User: The target is an SH3b domain-containing protein from bacteria: MNTRWFLVLLMVLIAHGAHADADGPDHWNVVGVAAGDVLNIRQEPSGTAAKIGEIPPDGTCVKNLRCVGGLTFEEFTTLSEAEQDEIKKERPRWCYIEYKGIKGWVAGRYLREGSCQQ

The starting design is a 68-residue minibinder: QTLEELFEEMMEVYEEAYYNGGFLDGAYDTYSVDEEVEEEMRRRDRRTRRKMRKLRRRYMKLLEEELA

This is the structural model for those sequences.
């Protein structure tokens, strides 16, 4: 492995950690939740954790605090789609958010970059 | 186009995929979904992964040319 390959690998490794520290958007909008249902806010980043609140299907102004899980940059750039799909099932993205005074974890698949006009 | 510029494009594609909710992951078993939105998310996910594959190929090609 030559020196330029080491530099490429180092750049990928440095970016690999950034998603966990990434600020992301300041606010989320809720998407993909069926009418008549809600997006659960949970005490832990898990679908079996206690529900502590909810956001309506058209929720906006959901403050982003941090996210965990999901594909890393290295995984997204180097693995096959089948491998990526397996990782998304094993380590889904969950985001810690604040909505109307409640802080908790929501499943990341229902979040899209939004805005919150003040 | 430089290796740095390509790497920055790859990072932008990754951040878009990660933060804009195009991932269909397994953390939704307790929620109802809108099937039309679900299909849109699948299309977005496929588009994003295709874009990354193209950028990755361009990056590797340019890297090989610079090492030659």
């Amino acid at each position: 492995m030559n020196t330029r390959w080491f530099l490429v690998l180092l750049m990928v490794l440095i970016a690999h950690g950034a998603h966990a520290d990434a600020d992301g958007p300041d606010h989320w909008n809720v998407v993909g939740v069926a009418a008549g249902d809600v997006l659960n806010i949970r005490q832990e980043p898990s679908g079996t954790a206690a529900k502590i609140g909810e956001i309506p299907p058209d929720g906006t102004c959901v403050k982003n605090l941090r996210c965990v899980g999901g594909l890393t940059f290295e995984e997204f750039t180097t693995l096959s789609e089948a491998e990526q799909d397996e990782i998304k099932k094993e380590r889904p993205r969950w985001c810690y958010i604040e909505y109307k005074g409640i802080k908790g974890w929501v499943a990341g698949r229902y979040l899209r970059e939004g805005s919150c006009q003040q | 186009q430089t290796l740095e510029e390509l790497f920055e494009e790859m990072m932008e594609v990754y951040e878009e995929a990660y933060y804009n909710g195009g991932f269909l992951d397994g953390a939704y078993d307790t929620y109802s979904v809108d099937e039309e939105v679900e299909e849109e998310m699948r299309r977005r996910d496929r588009r994003t992964r295709r874009k990354m594959r193209k950028l990755r190929r361009r990056y590797m090609k340019l890297l090989e040319e610079e090492l030659a």

How does it sit on the target?

Advisor: The structures and binding outcomes discussed here are all computed, not measured. The binder has two helices joined by a long loop. The first helix lies against target Phe73 and Phe76, with binder Tyr14 and Tyr18 hydrogen bonding to nearby target backbone. The loop passes target Pro92, Trp94, Tyr110 and Asp37. The second helix also covers target Phe76 and forms salt bridges with target Glu81, Asp85, Lys88 and Arg109. This design is our current lead.

User: Are the binder changes Val33→Glu, Asp34→Ala and Glu66→Ala likely to make it stickier toward the target?

Advisor: No, it is predicted to be less sticky, so the lead stays. Binder Glu33 hydrogen bonds to target Tyr110 where valine packed, and Ala34 loses aspartate's backbone hydrogen bond and packing with target Gly32. Binder position 66 has no lasting contact either way. A looser loop may be responsible, though no change is isolated.

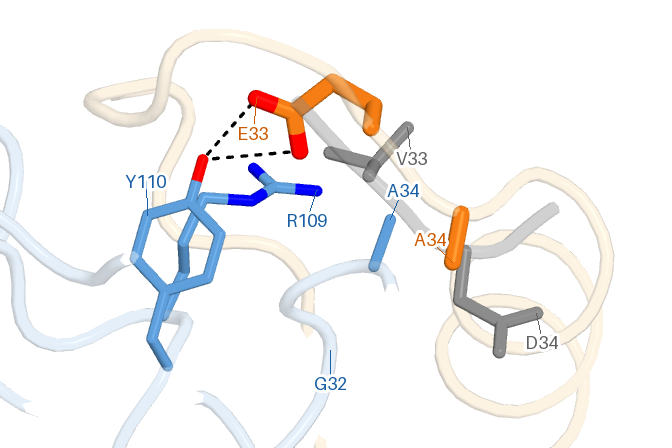
Val33→Glu and Asp34→Ala near target Gly32 and Tyr110, with old side chains gray, new ones orange and target residues blue. The close-ups each come from a single predicted structure, whose polar contacts are dashed; only those that persist from model to model count as bonds in the text.

User: Describe how the Tyr18→Trp, Asp25→Ala and Ala27→Ser variant binds compared with the current lead.

Advisor: It is predicted to bind about equally and is not kept. Binder Trp18 preserves tyrosine's packing on target Cys67, Gly70 and Arg93, and hydrogen bonds to target Asp23 instead of Gly69. Binder Ala25 and Ser27 loosen contact around target Pro92, while binder Tyr19 gains a backbone hydrogen bond to target Glu113. Gains and losses may cancel.

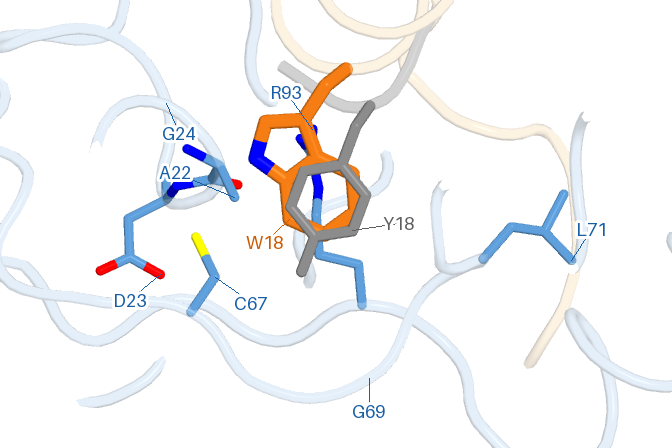
Tyr18→Trp beside target Asp23, Cys67, Gly69 and Arg93.

User: Help me understand how Tyr14→Arg, Leu24→Ile and Tyr59→Phe affect recognition of the target.

Advisor: Predicted recognition suffers greatly, and the changes are dropped. Binder Tyr14 had nestled against target Leu71, Thr72, Phe73 and Phe76, whereas binder Leu24 and Tyr59 only grazed the surface. A charge in that largely nonpolar site is the likeliest cause, but the variant cannot be placed reliably.

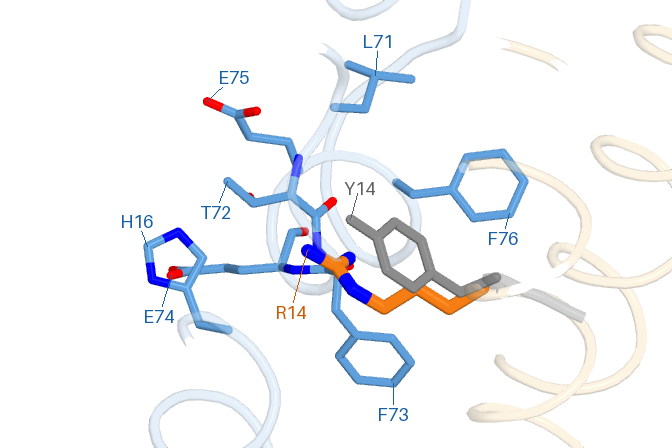
Tyr14→Arg laid onto the earlier design's pose, near target Leu71, Phe73 and Phe76.

User: True or false: with Phe23→Trp, Tyr28→Glu and Tyr59→Phe, the binder no longer binds as well as the current lead.

Advisor: False; predicted binding is about the same, and the lead stands. Binder Trp23 reaches target Leu71, Phe76 and Lys88, which phenylalanine did not. Binder Glu28 gives up tyrosine's packing on target Arg109, perhaps offsetting that, and binder position 59 loses only a faint contact.

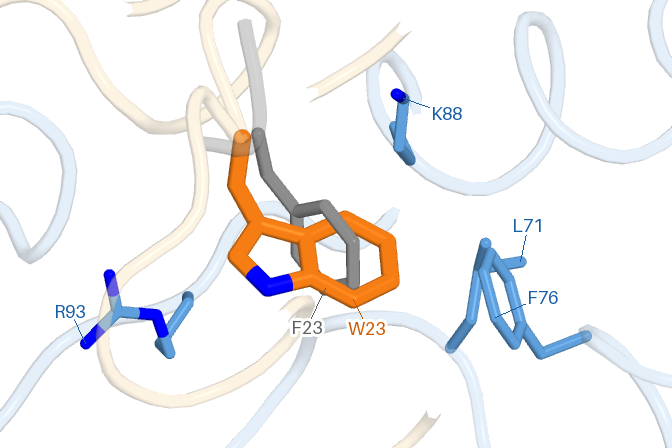
Phe23→Trp with target Leu71, Phe76 and Lys88.

User: Are Tyr19→Pro, Asp34→Phe and Glu66→Arg likely to make the binder stickier?

Advisor: No, it is predicted to be far less sticky and is set aside. No dependable bound structure emerges. Binder Tyr19 had rested on target Gly24, Pro25 and Trp28, and proline would remove that aromatic contact and could distort the helix end. Replacing binder Asp34, which held target Gly32, may contribute.

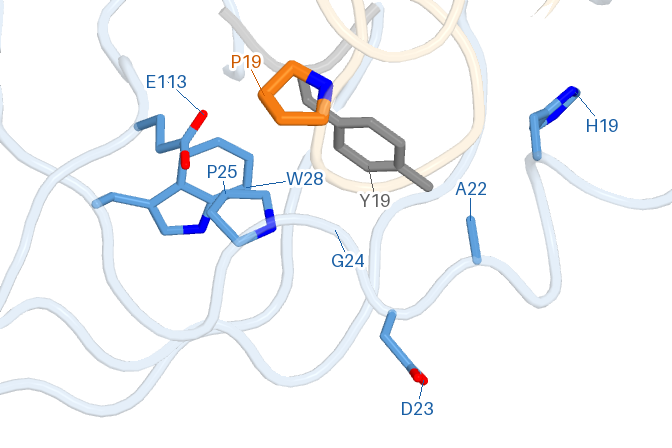
Tyr19→Pro laid onto the earlier design's pose, near target Gly24, Pro25 and Trp28.

User: How does the Tyr18→Met, Phe23→Trp and Arg56→Met variant compare with the current lead?

Advisor: Its modelled binding is much the same, so nothing carries forward. Binder Met18 loses tyrosine's side-chain contacts, keeping only a backbone hydrogen bond to target Arg93. Binder Trp23 may compensate by covering target Gly70, Leu71 and Lys88. Binder Met56 trades a hydrogen bond to target Thr77 for packing against target Met11.

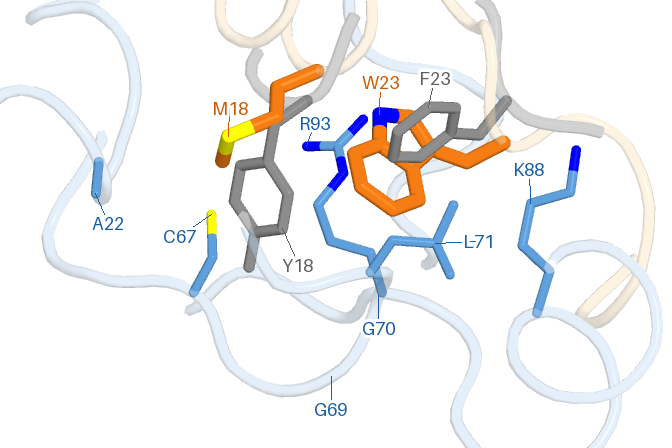
Tyr18→Met and Phe23→Trp among target Gly70, Leu71, Lys88 and Arg93.

User: What do Met10→Asp, Tyr18→Ile and Glu66→Asp do to recognition?

Advisor: Recognition is predicted to suffer, and the lead is unchanged. The binder shifts, and its Ile18 lacks tyrosine's contacts with target Cys67, Gly69 and Gly70. Binder Asp10 meets target Phe73 and Thr77 as methionine did, but a carboxylate probably suits that aromatic surface poorly. Binder Asp66 gains a salt bridge to target Arg4, apparently too little to compensate.

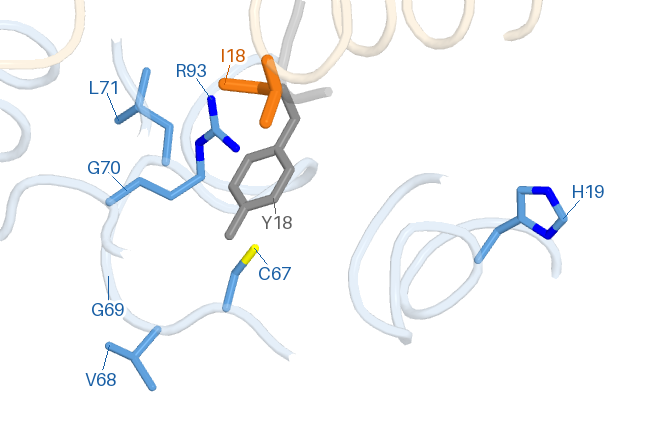
Tyr18→Ile near target Cys67, Gly69, Gly70 and Arg93.

User: True or false: with Met11→Arg, Glu15→His and Phe23→Met, the binder no longer binds as well as the current lead.

Advisor: False; it is predicted to bind better and becomes the current lead. Binder Met23 settles against target Leu71 and Lys88, whereas phenylalanine only brushed target Arg109. Binder Arg11 retains the packing on target Phe73, and His15 removes a negative charge near target Asp23. Tryptophan at binder position 23 made similar contacts in rounds without a gain, so methionine cannot take sole credit.

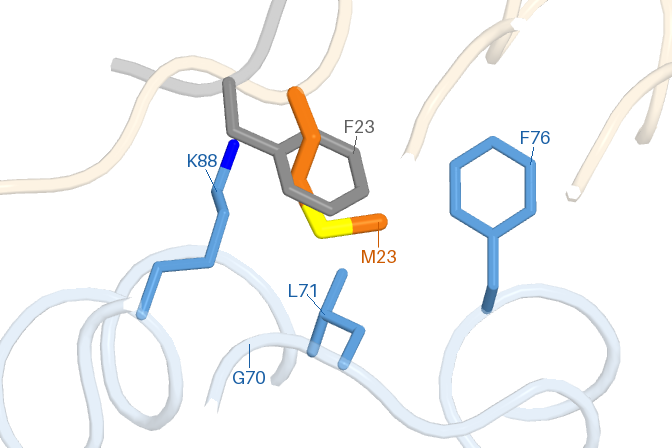
Phe23→Met with target Gly70, Leu71, Phe76 and Lys88.

User: Are Phe7→Arg, Glu16→Asp and Leu24→Pro likely to make it stickier?

Advisor: No, predicted stickiness is essentially unchanged, and they are not adopted. Binder Arg7 keeps contact with target Phe73 but loses target Val12 and His16. The backbone of binder Pro24 hydrogen bonds to target Lys88, which leucine scarcely reached, possibly balancing that loss. Binder position 16 stays out of contact.

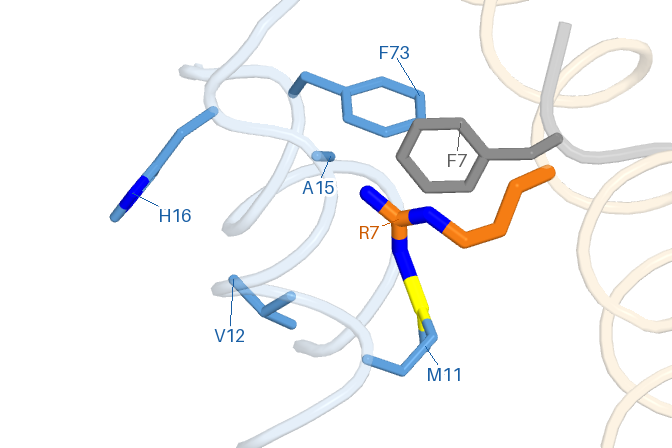
Phe7→Arg beside target Val12, His16 and Phe73.

User: Describe how the Met41→Lys, Arg49→His and Glu64→Asp variant binds relative to the current lead.

Advisor: It is expected to bind more weakly and is discarded. Binder His49 loses arginine's salt bridge to target Asp85, and the shorter Asp64 loses one to target Arg4. Binder Lys41 gains a hydrogen bond to the backbone of target Arg109 but brings like charges together. Poorer charge matching is a plausible shared cause.

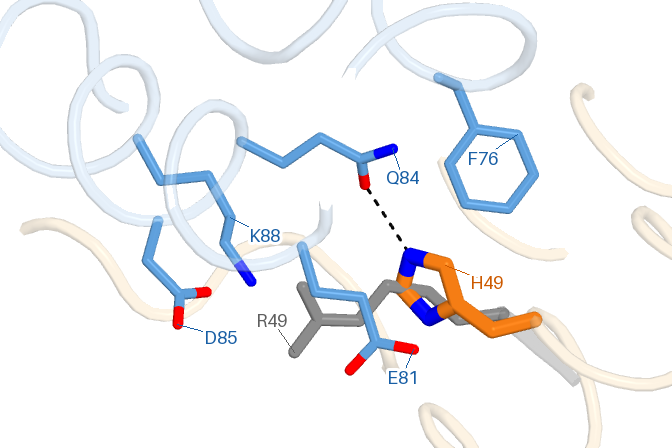
Arg49→His near target Phe76, Glu81, Gln84 and Asp85.

User: I wonder how Tyr31→Leu, Ser32→Asn and Asp34→Val affect recognition.

Advisor: Computed recognition looks essentially the same, so the lead holds. Binder positions 31 and 32 keep their backbone hydrogen bonds to target Asp37, although serine's side-chain bond goes. Binder Val34 extends the packing from target Gly32 to Val33 and Ala34. Reliance on backbone contacts may make this stretch tolerant.

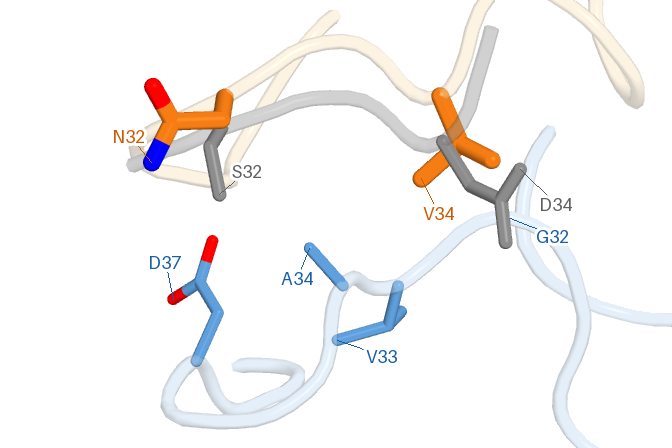
Asp34→Val and Ser32→Asn with target Gly32, Val33, Ala34 and Asp37.

User: True or false: with Arg11→His, Glu38→Gln and Glu64→Met, the binder no longer matches the current lead.

Advisor: True, it is predicted to bind less well and is not kept. Binder Gln38 reduces a salt bridge with target Arg109 to a hydrogen bond, and Met64 loses the bridge to target Arg4. Binder His11 still lies against target Phe73, so the lost charge pairs seem the likelier explanation.

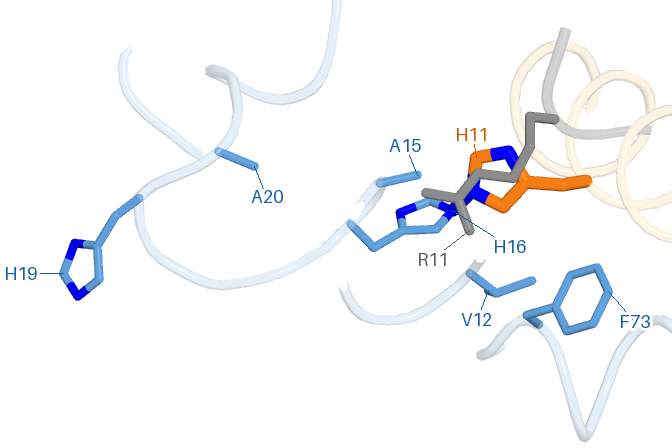
Arg11→His near target His16, His19 and Phe73.

User: Are Leu24→Pro, Gly26→Pro and Ser32→Met likely to make the binder stickier?

Advisor: Yes, it is predicted to be stickier and becomes the current lead. Where contact was faint, binder Pro24 makes a backbone hydrogen bond to target Lys88, and Pro26 rests against target Lys88 and Lys89. Binder Met32 replaces serine's side-chain bond to target Asp37 with packing, and binder Asp29 gains a hydrogen bond to target Asn40. Prolines may stiffen the loop in a suitable shape, but Pro24 also appeared in a neutral round, and no change is tested alone.

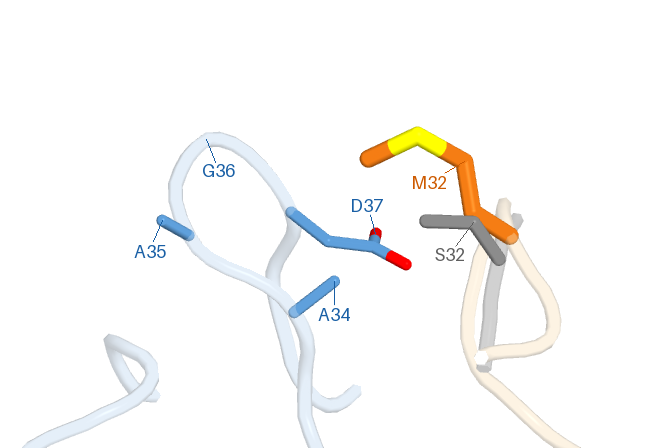
Ser32→Met beside target Ala34, Ala35, Gly36 and Asp37.

User: How does the Arg11→Val, Tyr18→Lys and Asp29→Gln variant bind compared with this lead?

Advisor: Its predicted binding is weaker, and the lead stays. Binder Asp29 had hydrogen bonded to target Asn40, paired with Arg42 and touched Trp94. Glutamine abandons these, contacting target Val38 and Tyr110. Binder Lys18 loses the ring's contacts around target Gly69, while Val11 still meets target Phe73. Either loss could matter.

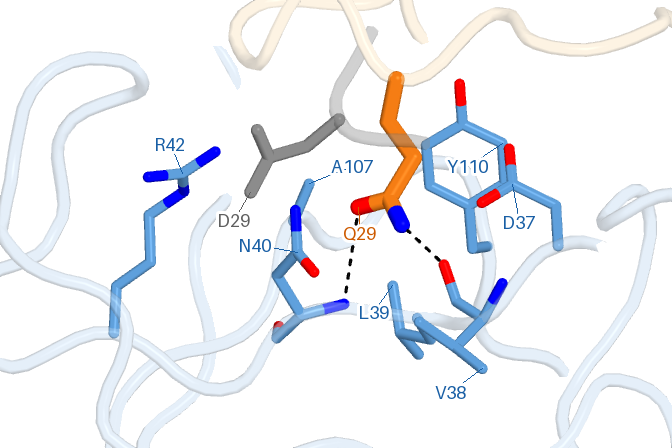
Asp29→Gln among target Val38, Asn40, Arg42 and Tyr110.

User: Help me understand the effect of Asn20→Trp, Asp29→Glu and Arg56→Gln on recognition.

Advisor: Modelled recognition suffers severely, so they are dropped. Binder Glu29 keeps aspartate's charge yet holds none of its contacts. Binder Trp20 still touches target Glu113, and Gln56 still bonds to target Thr77. This suggests that the site at target Asn40 and Arg42 needs a short side chain as well as a negative one.

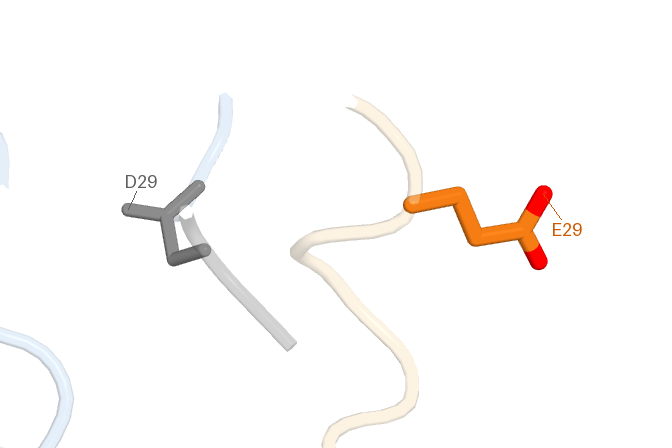
Asp29→Glu with the old binder laid onto the new pose and no target residue near enough to draw.

User: True or false: with Tyr14→Arg, Pro24→Val and Arg49→Leu, the binder no longer binds as well as the current lead.

Advisor: True, predicted binding is far weaker, and the lead remains. The modelled complex is too uncertain to read new contacts. The changes remove binder Tyr14's ring from target Phe73 and Phe76, binder Arg49's charge from target Asp85, and a loop proline. Both rounds containing Tyr14→Arg fare very poorly, which implicates it without isolating it.

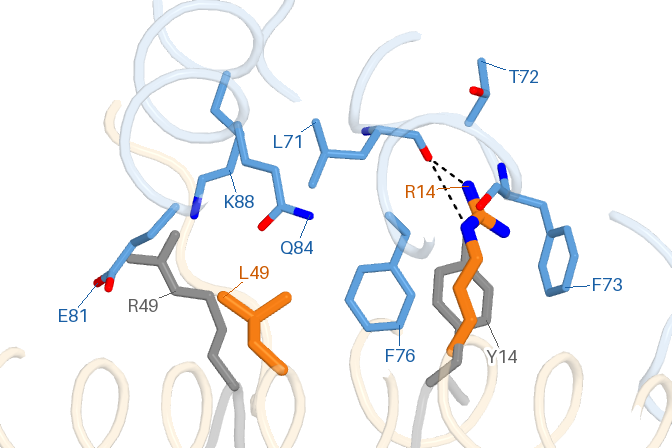
Tyr14→Arg and Arg49→Leu with target Leu71, Phe73, Phe76 and Glu81.

User: Are Ala27→Gly, Asp29→Met and Glu38→Ala likely to make the binder stickier?

Advisor: No, it is predicted to be much less sticky and is discarded. All three binder positions disengage: 27 from target Pro92 and Trp94, 29 from target Asn40 and Arg42, and 38 from target Arg109. Binder Met23 also leaves target Leu71 and Phe76, suggesting that the loop's contacts depend on one another.

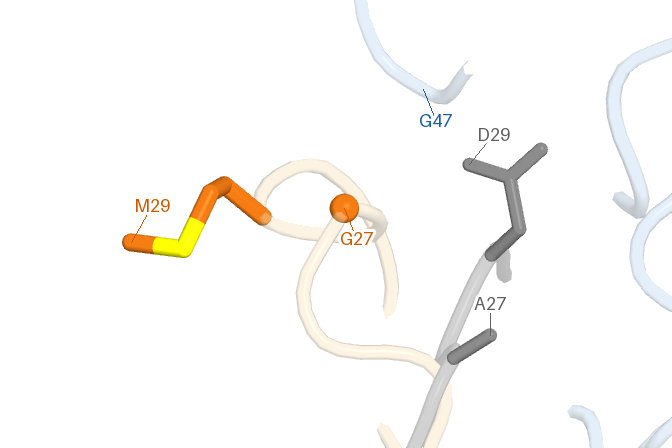
Asp29→Met and Ala27→Gly near target Gly47, with the old binder laid onto the new pose.

User: Describe how the Ala27→Ile, Glu38→Tyr and Asp45→His variant binds compared with the current lead.

Advisor: It is predicted to bind far more weakly and is not adopted. The binder shifts, with its Ile27 touching target Lys89 instead of Pro92 and Trp94. Binder Tyr38 and His45 lose the salt bridges to target Arg109 and Lys88. Isoleucine may be too bulky for alanine's niche, though the lost charges could matter as much.

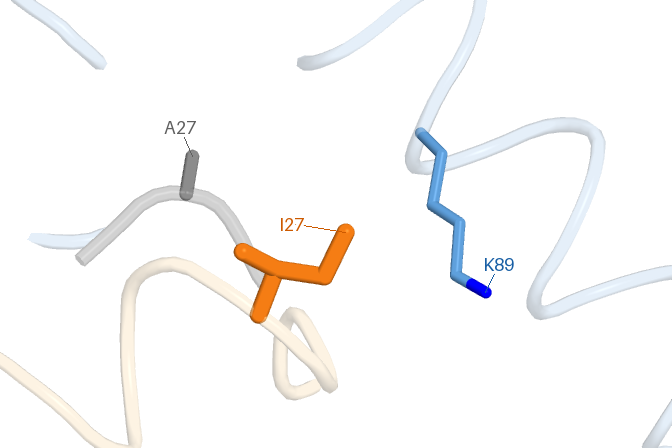
Ala27→Ile near target Lys89, with the old binder laid onto the new pose.

User: Which design is best overall?

Advisor: It is the one carrying Met11→Arg, Glu15→His, Phe23→Met, Leu24→Pro, Gly26→Pro and Ser32→Met. It is predicted to bind far better than the start, with a confidently modelled interface.

Its sequence is: QTLEELFEEMREVYHEAYYNGGMPDPAYDTYMVDEEVEEEMRRRDRRTRRKMRKLRRRYMKLLEEELA

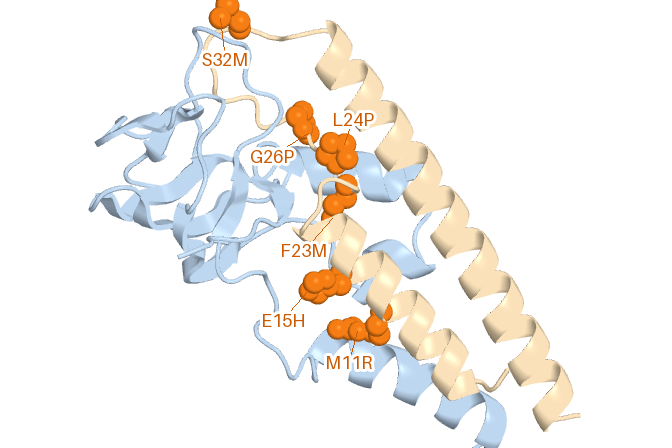
The whole final complex, with the target pale blue, the binder pale orange and side chains that differ from the start as orange spheres.

User: What does this target want from a binder?

Advisor: Because changes came in groups, each position's role is an inference. On the first helix, the predictions favor binder Tyr14 and nonpolar Met10 against the patch around target Phe73, and binder Tyr19 against target Pro25 and Trp28. An aromatic ring preserves packing at binder position 18, although methionine is tolerated alongside Trp23.

In the binder's loop, they favor Met23 against target Leu71, Pro24 and Pro26 beside target Lys88, small Ala27 against target Pro92 and Trp94, and especially short, acidic Asp29 at target Asn40 and Arg42. Binder positions 31 and 32 accept more variety. On the second helix, they favor complementary charges: binder Glu38, Asp45 and Arg49 facing target Arg109, Lys88 and Asp85.

They disfavor, in the binder, arginine at 14, aspartate at 10, isoleucine or lysine at 18, proline at 19, glycine or a bulky residue at 27, removing those salt bridges, and replacing Asp29, even with glutamate.